Mutating an antibody against a bacterial YCII-related protein

The antibody covers a mixed surface on its target, a bacterial YCII-related domain-containing protein. Small and hydrophobic strand residues meet the tip of CDR-H3, while neighbouring helices and loops offer polar and charged side chains.

Target sequence: MPQYAAIIYASDVDPTRPEAADLMKDYNEFGEGARAVIRGGAALYPTATATTVRVTGGKGGDLVTSDGPYAETKEALTGFYLLECADLDEAVKVAARIPGAWDGAIEVRPVVDFGQ

Starting antibody Fv: VH: QVQLQESGPGLVKPSETLSLTCTVSGGSISTKYVSWGWIRQPPGKGLEWIGSIDYERETSYNPSLKSRVTISVDTSKNQFSLKMNSMTAADTAVYYCARQEPFFSKFNPFGVSLAFAYWGQGTLVTVSS VL: QSALTQPPSVSGAPGQRVAISCTGSSANIGFENGIHWYQQLPRTAPKLLIYGNDERPSGVPDRFSGSQSGTSASLVITGLQPEDEADYFCQSFDLSTRLSVFGTGTKVTVL

Modelled complex:
């Protein structure tokens, strides 16, 4: 059965803070309702915790790091799910129930499957 | 490996203030996203959460104890402390310090819950005249 | 009362299965947040045994398992061993208030 990444772009909130409790409740309800198709996922800490890594000069070149996310966008990458669905239509219907779809967007992309 | 050790007096007089310190080793008291908590256990009885302090120095306290409890951090000594006023015989217990960590289900990665992942050995505090 | 209630004791022979319930209101258990379980061996500090209803930390044997249904959570020990004789506590966490609550505790006796 195919797998899809559901990549969440939404408000850059800290999921561990009391202010996020209602939003996290919505994510918990999604997770329980979609448990049969979820194969993995992670919530990410806010973009302020990010470190962006580059190597200049190609393979074996100089390590360069900077604080913050690679892309500074209105809607930040806040997390993802790995979904196992029959097809893209099913994956899109599942992704529409992710709370990040309501105030942001979910990018649904097929996962490469070298065994199929 | 994170280790915690309680220290302080084993005997406290009624109406006096208990002061306990937890020394953290193998890790930093300033570790982001963790909390540091105090839990007590009267002899032969269950566990009671007293309170916690998070990495941003925000405190939370058991509502039944809140009026007489203060938890604080000393980053220079890598320690956090419990102060409990107006001790009575009912406060006789083993006192534990612990590190709370966020745990997430792989099915609900946005469902954070704090659990006490590392514990000190405990120290008995007796309240007696 | 919003306490997490556990049976005071359960017992079993070596090799048997025992189950420990943890019962509260939907507000206290926080089914979306999960229930954690601790083992306390005699004269020792508690140790995290199960988190998030059913997840085992590294190093915890797979004979320990957890589940949740309705307003109740359960810890199950299969293949009961003498070293499992201990007190077991459930615990909840409420993110909005940041309050933690422990269950009343269950003594497991190995016969």
């Amino acid at each position: 059965m195919p797998q899809y990444a559901a990549i969440i772009y939404a408000s850059d909130v800290d999921p561990t803070r009391p202010e996020a409790a209602d939003l996290m409740k919505d994510y918990n309800e999604f997770g329980e309702g979609a448990r049969a198709v979820i194969r993995g996922g992670a919530a990410l800490y806010p973009t302020a915790t990010a470190t962006t890594v580059r190597v200049t000069g190609g393979k074996g070149g100089d390590l360069v790091t900077s604080d913050g996310p690679y892309a500074e966008t209105k809607e930040a990458l806040t997390g993802f799910y790995l979904l196992e669905c029959a097809d893209l239509d099913e994956a899109v219907k599942v992704a529409a129930r992710i709370p990040g779809a309501w105030d942001g967007a979910i990018e649904v992309r097929p996962v490469v499957d070298f065994g199929q | 490996q994170v280790q915690l050790q309680e220290s302080g007096p084993g005997l406290v007089k009624p109406s006096e203030t208990l002061s306990l310190t937890c020394t953290v080793s193998g890790g930093s008291i300033s570790t982001k996203y963790v909390s540091w908590g105090w839990i007590r256990q009267p002899p032969g009885k269950g566990l009671e959460w007293i309170g916690s302090i998070d990495y941003e120095r925000e405190t939370s306290y058991n509502p039944s104890l809140k009026s007489r409890v203060t938890i604080s951090v000393d980053t220079s000594k890598n320690q956090f402390s419990l102060k409990m006023n107006s001790m009575t015989a009912a406060d006789t217990a083993v006192y534990y310090c612990a590190r709370q960590e966020p745990f997430f289900s792989k099915f609900n990665p946005f469902g954070v819950s704090l659990a006490f992942a590392y514990w000190g050995q405990g120290t008995l505090v007796t309240v007696s005249s | 009362q919003s306490a997490l209630t556990q049976p005071p004791s359960v017992s079993g022979a070596p090799g048997q299965r025992v189950a420990i319930s943890c019962t509260g209101s939907s507000a206290n258990i926080g089914f979306e947040n999960g229930i954690h379980w601790y083992q306390q061996l005699p004269r020792t500090a508690p140790k995290l045994l199960i988190y998030g209803n059913d997840e085992r930390p590294s190093g915890v044997p797979d004979r320990f398992s957890g589940s949740q249904s309705g307003t109740s959570a359960s810890l199950v020990i299969t293949g009961l061993q003498p070293e499992d004789e201990a007190d077991y506590f459930c615990q909840s966490f409420d993110l909005s208030t940041r309050l933690s609550v422990f269950g009343t505790g269950t003594k497991v006796t190995v016969l």

Numbering runs sequentially along each chain, without an antibody numbering scheme. All structures and binding effects here are computed, not measured. Each variant is compared with the parent sequence, the best design so far.

1. Heavy G111 and light E32 each make a backbone hydrogen bond to target N28; with heavy G111A and light E32G, would binding suffer? No, it is predicted to hold about steady, and the parent sequence stays. Both new residues only graze target N28, which also trades a hydrogen bond from light N33 for one from heavy N108, perhaps softening the losses.

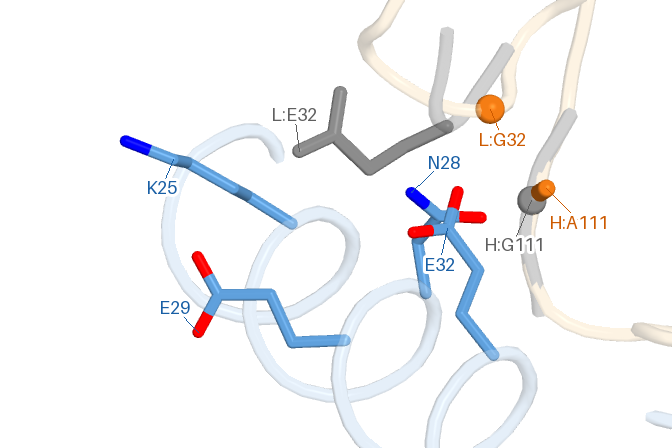
Light E32G and heavy G111A near target K25, N28 and E32, with old side chains gray, new ones orange and target residues blue. Each close-up shows one of several predicted models, with close polar atoms joined by dashes; the text counts only contacts that most of the models share.

2. Is binding worse or better with heavy Y55R and light E32D, where the tyrosine grazes target D14 and the glutamate's backbone bonds to target N28? Neither; predicted binding barely moves, and neither mutation is kept. The arginine finds no lasting partner. The aspartate packs against target N28 and preserves the backbone bond, which presumably tolerates a shorter side chain.

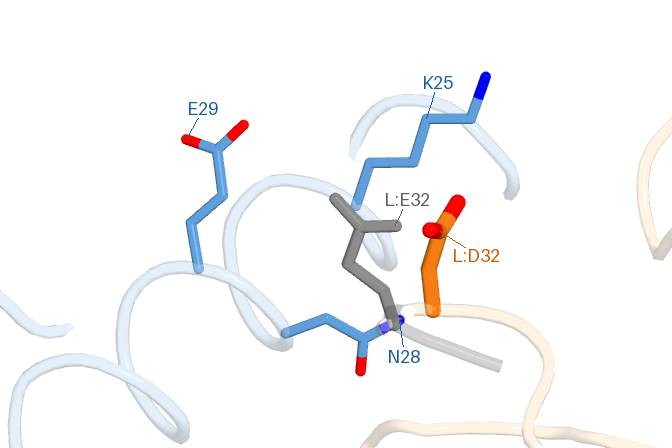
Light E32D beside target K25, N28 and E29.

3. Heavy F107 lies against target R35 and I38, while heavy N108 touches target G31 and hydrogen-bonds to target E32. Do heavy F107T and N108I strengthen the hold? No, modelled binding weakens, and both are dropped. The replacements only skim the target helix, suggesting that these branched side chains fit it poorly as a pair.

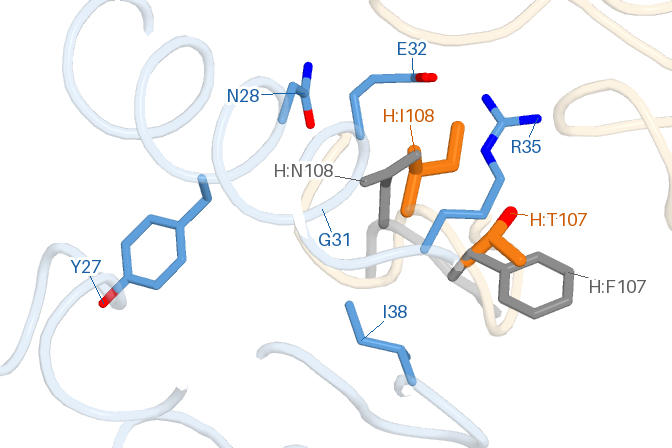
Heavy F107T and N108I near target G31, E32, R35 and I38.

4. Do heavy F107R and light L95I reduce affinity, given that the phenylalanine meets target R35 and I38, and the leucine target T16, R17 and A21? Yes, predicted affinity falls, so the parent sequence stands. The antibody cannot be placed reliably, leaving its new contacts unknown. Repulsion between the new arginine and target R35 is one possible cause.

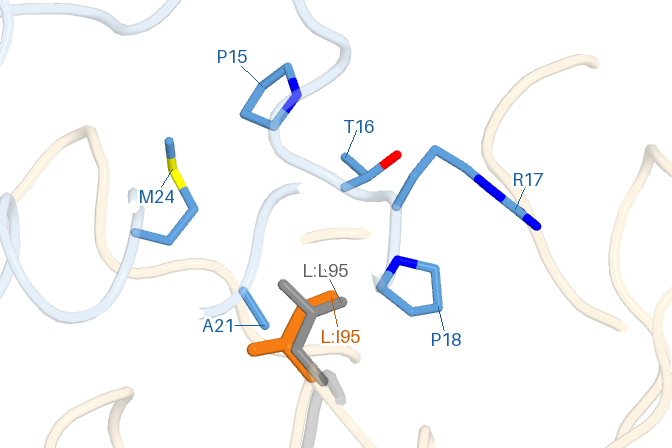
Light L95I near target T16, R17, P18 and A21.

5. Heavy N108 contacts target G31 and E32, light D54 forms a salt bridge with target R35, and light S96 brushes target P18 and A21. Does a variant with heavy N108I, light D54T and light S96T gain or lose affinity? It is predicted to lose affinity and is set aside. Light T96 gains a hydrogen bond to target K25, but the salt bridge disappears and isoleucine cannot replace the asparagine's side-chain bonding. Together, those losses may outweigh the gain.

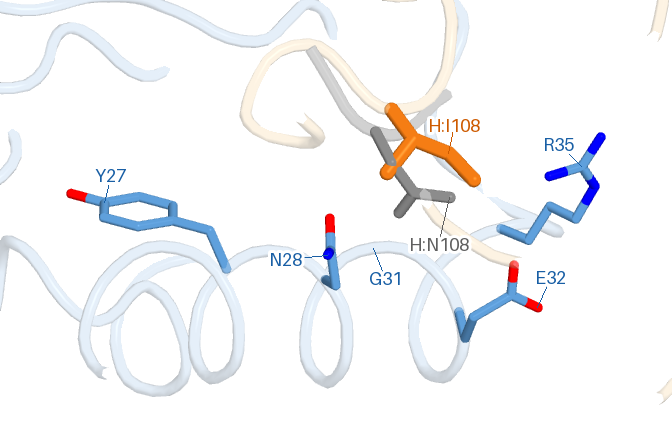
Heavy N108I near target N28, G31, E32 and R35.

6. Heavy F110 nestles among target I8, M24, Y27, A43, T78 and Y81, heavy G111 bonds through its backbone to target N28, and light D94 has no stable contact. What is the verdict on heavy F110M, heavy G111V and light D94E? Favourable; computed binding rises, and all three enter the parent sequence. Methionine keeps most of the hydrophobic contacts and reaches target G79, while valine rests on target Y27 and N28. New hydrogen bonds join heavy Y55 to target D14, and the backbones of heavy P109 and target A43. The flexible methionine may let the loop settle more snugly, though no mutation can be credited alone.

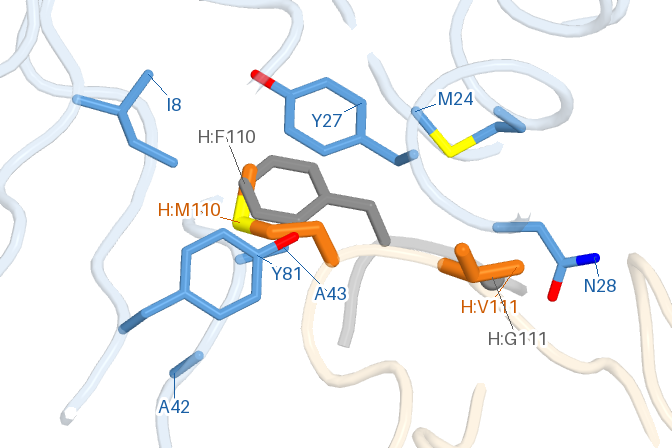
Heavy F110M and G111V among target I8, Y27, N28, A43 and Y81.

7. Heavy Y33 leans on target Y45 and T49, while light R98 bonds to the target T16 backbone and touches target P18, close to the like-charged target R17. Would binding suffer with heavy Y33R and light R98V? Yes, it is expected to, and neither is retained. Heavy R33 keeps only target Y45, light V98 keeps only target P18, and heavy Y55 loses its hydrogen bond. Relieving the charge repulsion apparently does not repay these losses.

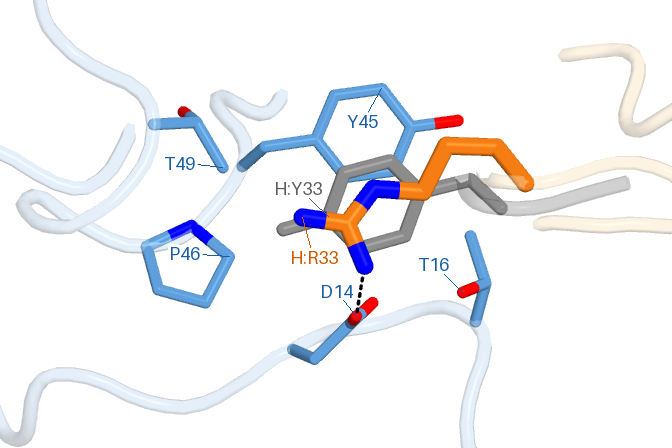
Heavy Y33R near target D14, Y45 and T49.

8. Is binding worse or better with heavy E58D and M110P, where the glutamate grazes target R17 and the methionine fills the hydrophobic patch around target I8, Y27 and Y81? Far worse, by prediction, so both are discarded. No dependable binding arrangement emerges. Proline is the likelier culprit, since it shortens a central side chain and constrains the backbone.

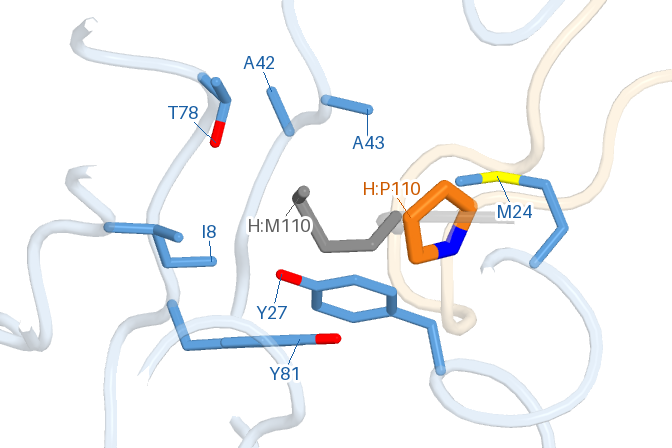
Heavy M110P amid target I8, Y27, A43 and Y81.

9. Heavy Y33 contacts target Y45 and T49, heavy Y55 hydrogen-bonds to target D14, and heavy E56 skims target R17. Do heavy Y33W, Y55F and E56S tighten the grip? No, modelled binding stays roughly level, and the parent sequence is unchanged. Tryptophan preserves the aromatic packing, while the other two make no lasting contact. The lost hydrogen bond seems either minor or offset.

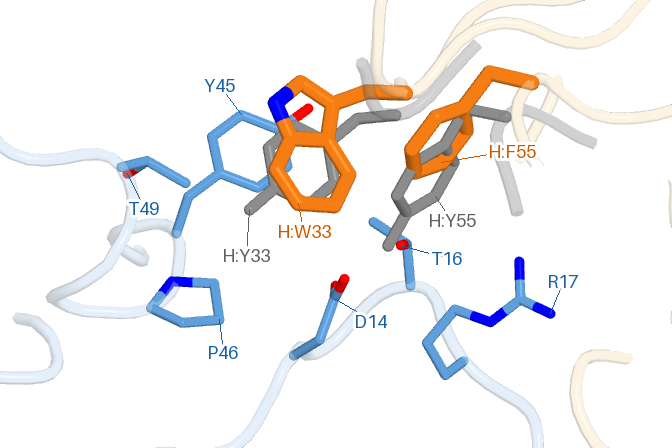
Heavy Y33W and Y55F near target D14, R17, Y45 and T49.

10. Do heavy M110P and V111A reduce affinity, replacing the methionine in the hydrophobic patch and the valine on target Y27 and N28? Yes, predicted affinity drops sharply, and both are rejected. Proline merely brushes target M24, alanine brushes target M24 and N28, and heavy P109 loses its backbone bond to target A43. New contacts with target P15, T16 and R39 suggest a displaced loop. Proline is again the main suspect.

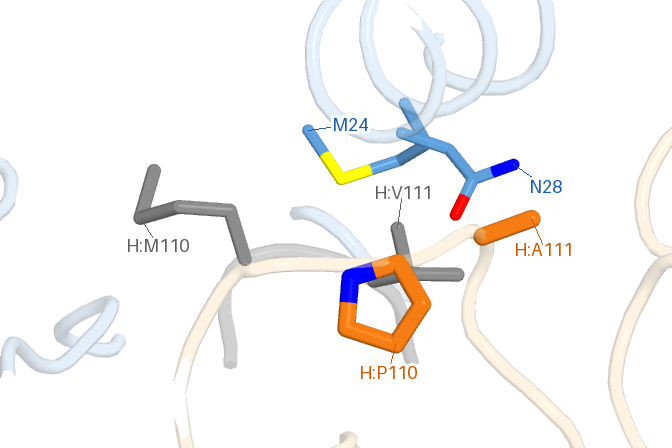
Heavy M110P and V111A near target M24 and N28, with the old binder laid onto the new pose.

11. Is affinity gained or lost with heavy Y55F and light S96V, where the tyrosine bonds to target D14 and the serine just reaches target P18 and A21? It is computed to be lost, so the parent sequence remains. Valine settles against target A21, but phenylalanine lacks the bonding hydroxyl. Because variant 9 tolerates heavy Y55F, either the valine carries a cost or the earlier companion mutations compensate.

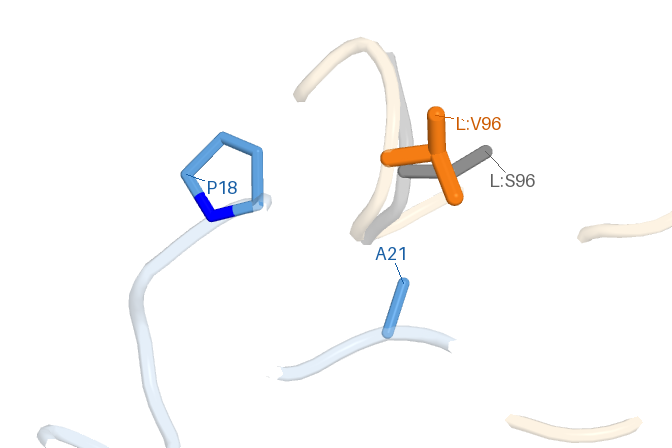
Light S96V beside target P18 and A21.

12. What is the verdict on heavy F103L and F116Y, at two CDR-H3 positions without stable target contacts? Strongly favourable; predicted binding rises greatly, and both join the parent sequence. Neither new residue engages the target, so direct contacts do not explain the gain. Elsewhere, heavy V112 moves from target T16 to P15, heavy N108 meets target G31, and light F31 meets target K25. A change in the loop's shape or support is plausible.

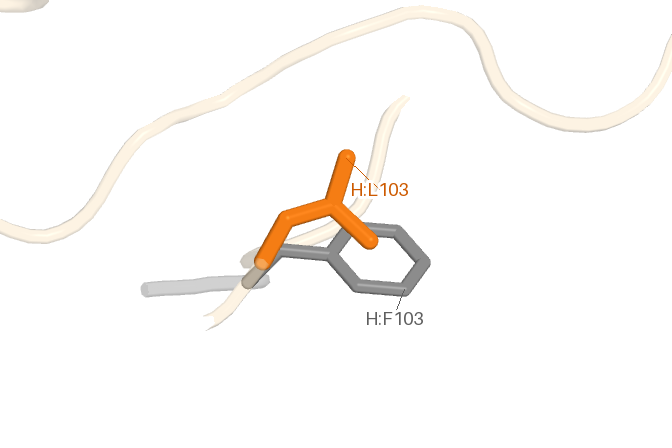
Heavy F103L, with no target residue close enough to draw.

13. Heavy F107 now rests on target R35, and light L95 on target R17, P18 and A21. Would binding suffer with heavy F107M and light L95G? Yes, modelled binding declines, and neither is adopted. Methionine still meets target R35, but glycine scarcely reaches target P18 and A21, pointing to the missing leucine side chain as the likelier cause.

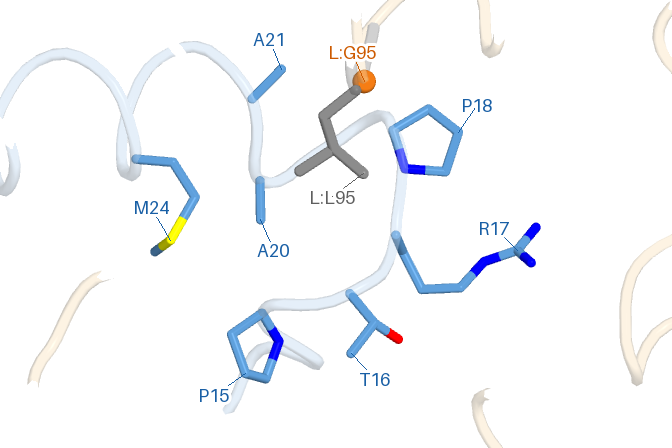
Light L95G near target R17, P18 and A21.

14. Is binding worse or better with heavy F107D and light N53F, where the phenylalanine lies on target R35 and the asparagine grazes target E32? Neither; it is predicted to be about the same, and the parent sequence holds. The aspartate makes only glancing contact, and light D54 loses its salt bridge to target R35. Target N28 gains packing from light F53 and a backbone bond from light E32, which may compensate.

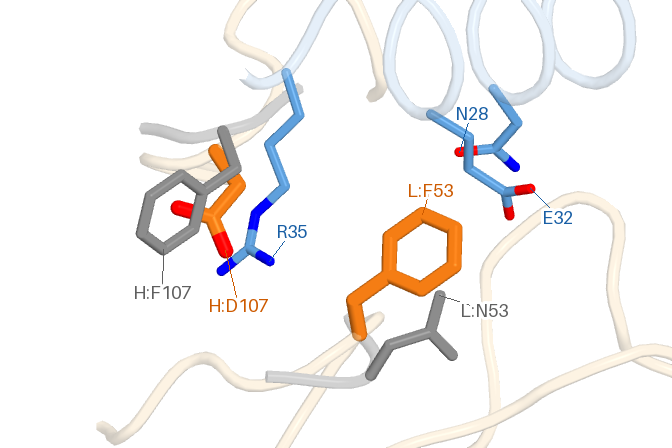
Heavy F107D and light N53F near target N28, E32 and R35.

15. Heavy Y33 touches target D14 and Y45, while light F31 lies against target K25 and bonds through its backbone to target N28. Do heavy Y33H and light F31L strengthen the hold? Yes, computed binding improves, and both are kept. Histidine retains only target Y45, and leucine preserves both of its predecessor's interactions. Smaller side chains may fit more easily, but the contacts do not explain the gain.

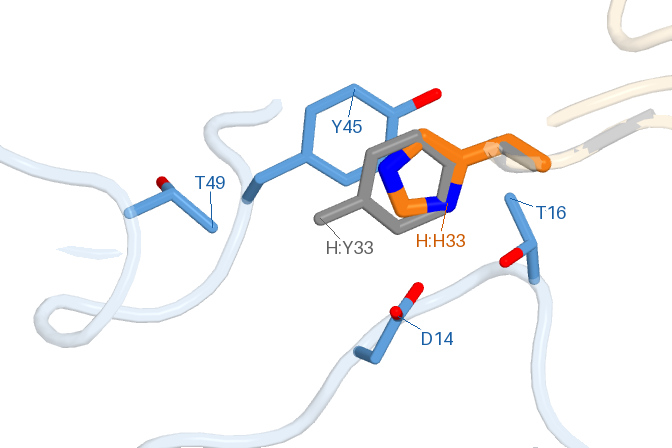
Heavy Y33H near target D14, T16, Y45 and T49.

The best design overall carries heavy Y33H, F103L, F110M, G111V and F116Y with light F31L and D94E. Its interface is confidently modelled, and it is predicted to bind far better than the starting antibody.

Final sequence: VH: QVQLQESGPGLVKPSETLSLTCTVSGGSISTKHVSWGWIRQPPGKGLEWIGSIDYERETSYNPSLKSRVTISVDTSKNQFSLKMNSMTAADTAVYYCARQEPLFSKFNPMVVSLAYAYWGQGTLVTVSS VL: QSALTQPPSVSGAPGQRVAISCTGSSANIGLENGIHWYQQLPRTAPKLLIYGNDERPSGVPDRFSGSQSGTSASLVITGLQPEDEADYFCQSFELSTRLSVFGTGTKVTVL

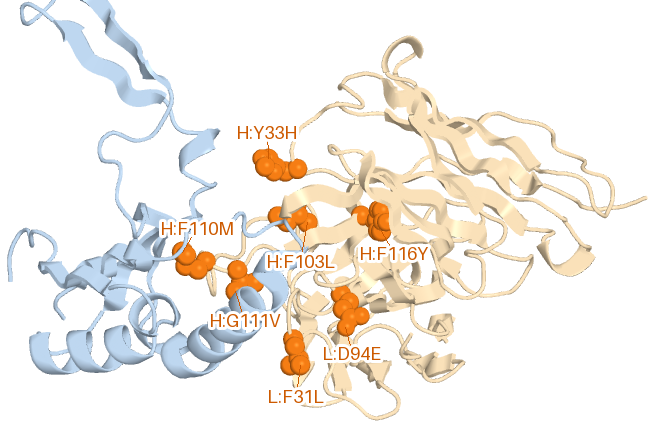
The whole final complex, with the target pale blue, the binder pale orange and side chains that differ from the start as orange spheres.

What does this target want from a binder? The predictions favour a hydrophobic CDR-H3 tip: methionine at heavy 110 among target I8, Y27, A43 and Y81, valine at heavy 111 against the helix, and heavy P109 bonded to the target A43 backbone. Beside them, polar heavy N108 ends up hydrogen-bonded to target Y81 and the target Y27 backbone.

Around this centre, the favoured design places leucines at light 31 and 95, histidine at heavy 33 and phenylalanine at heavy 107. Acids meet the target's positive charges: heavy D54 with target R17, light E32 with target K25, and light D54 with target R35. Heavy L103 and Y116 appear to help indirectly as a pair.

Since mutations always come in groups here, the cautions are inferences. The predictions argue most strongly against proline at heavy 110, and more tentatively against isoleucine at heavy 108, arginine at heavy 107, glycine at light 95 and branched side chains at light 96.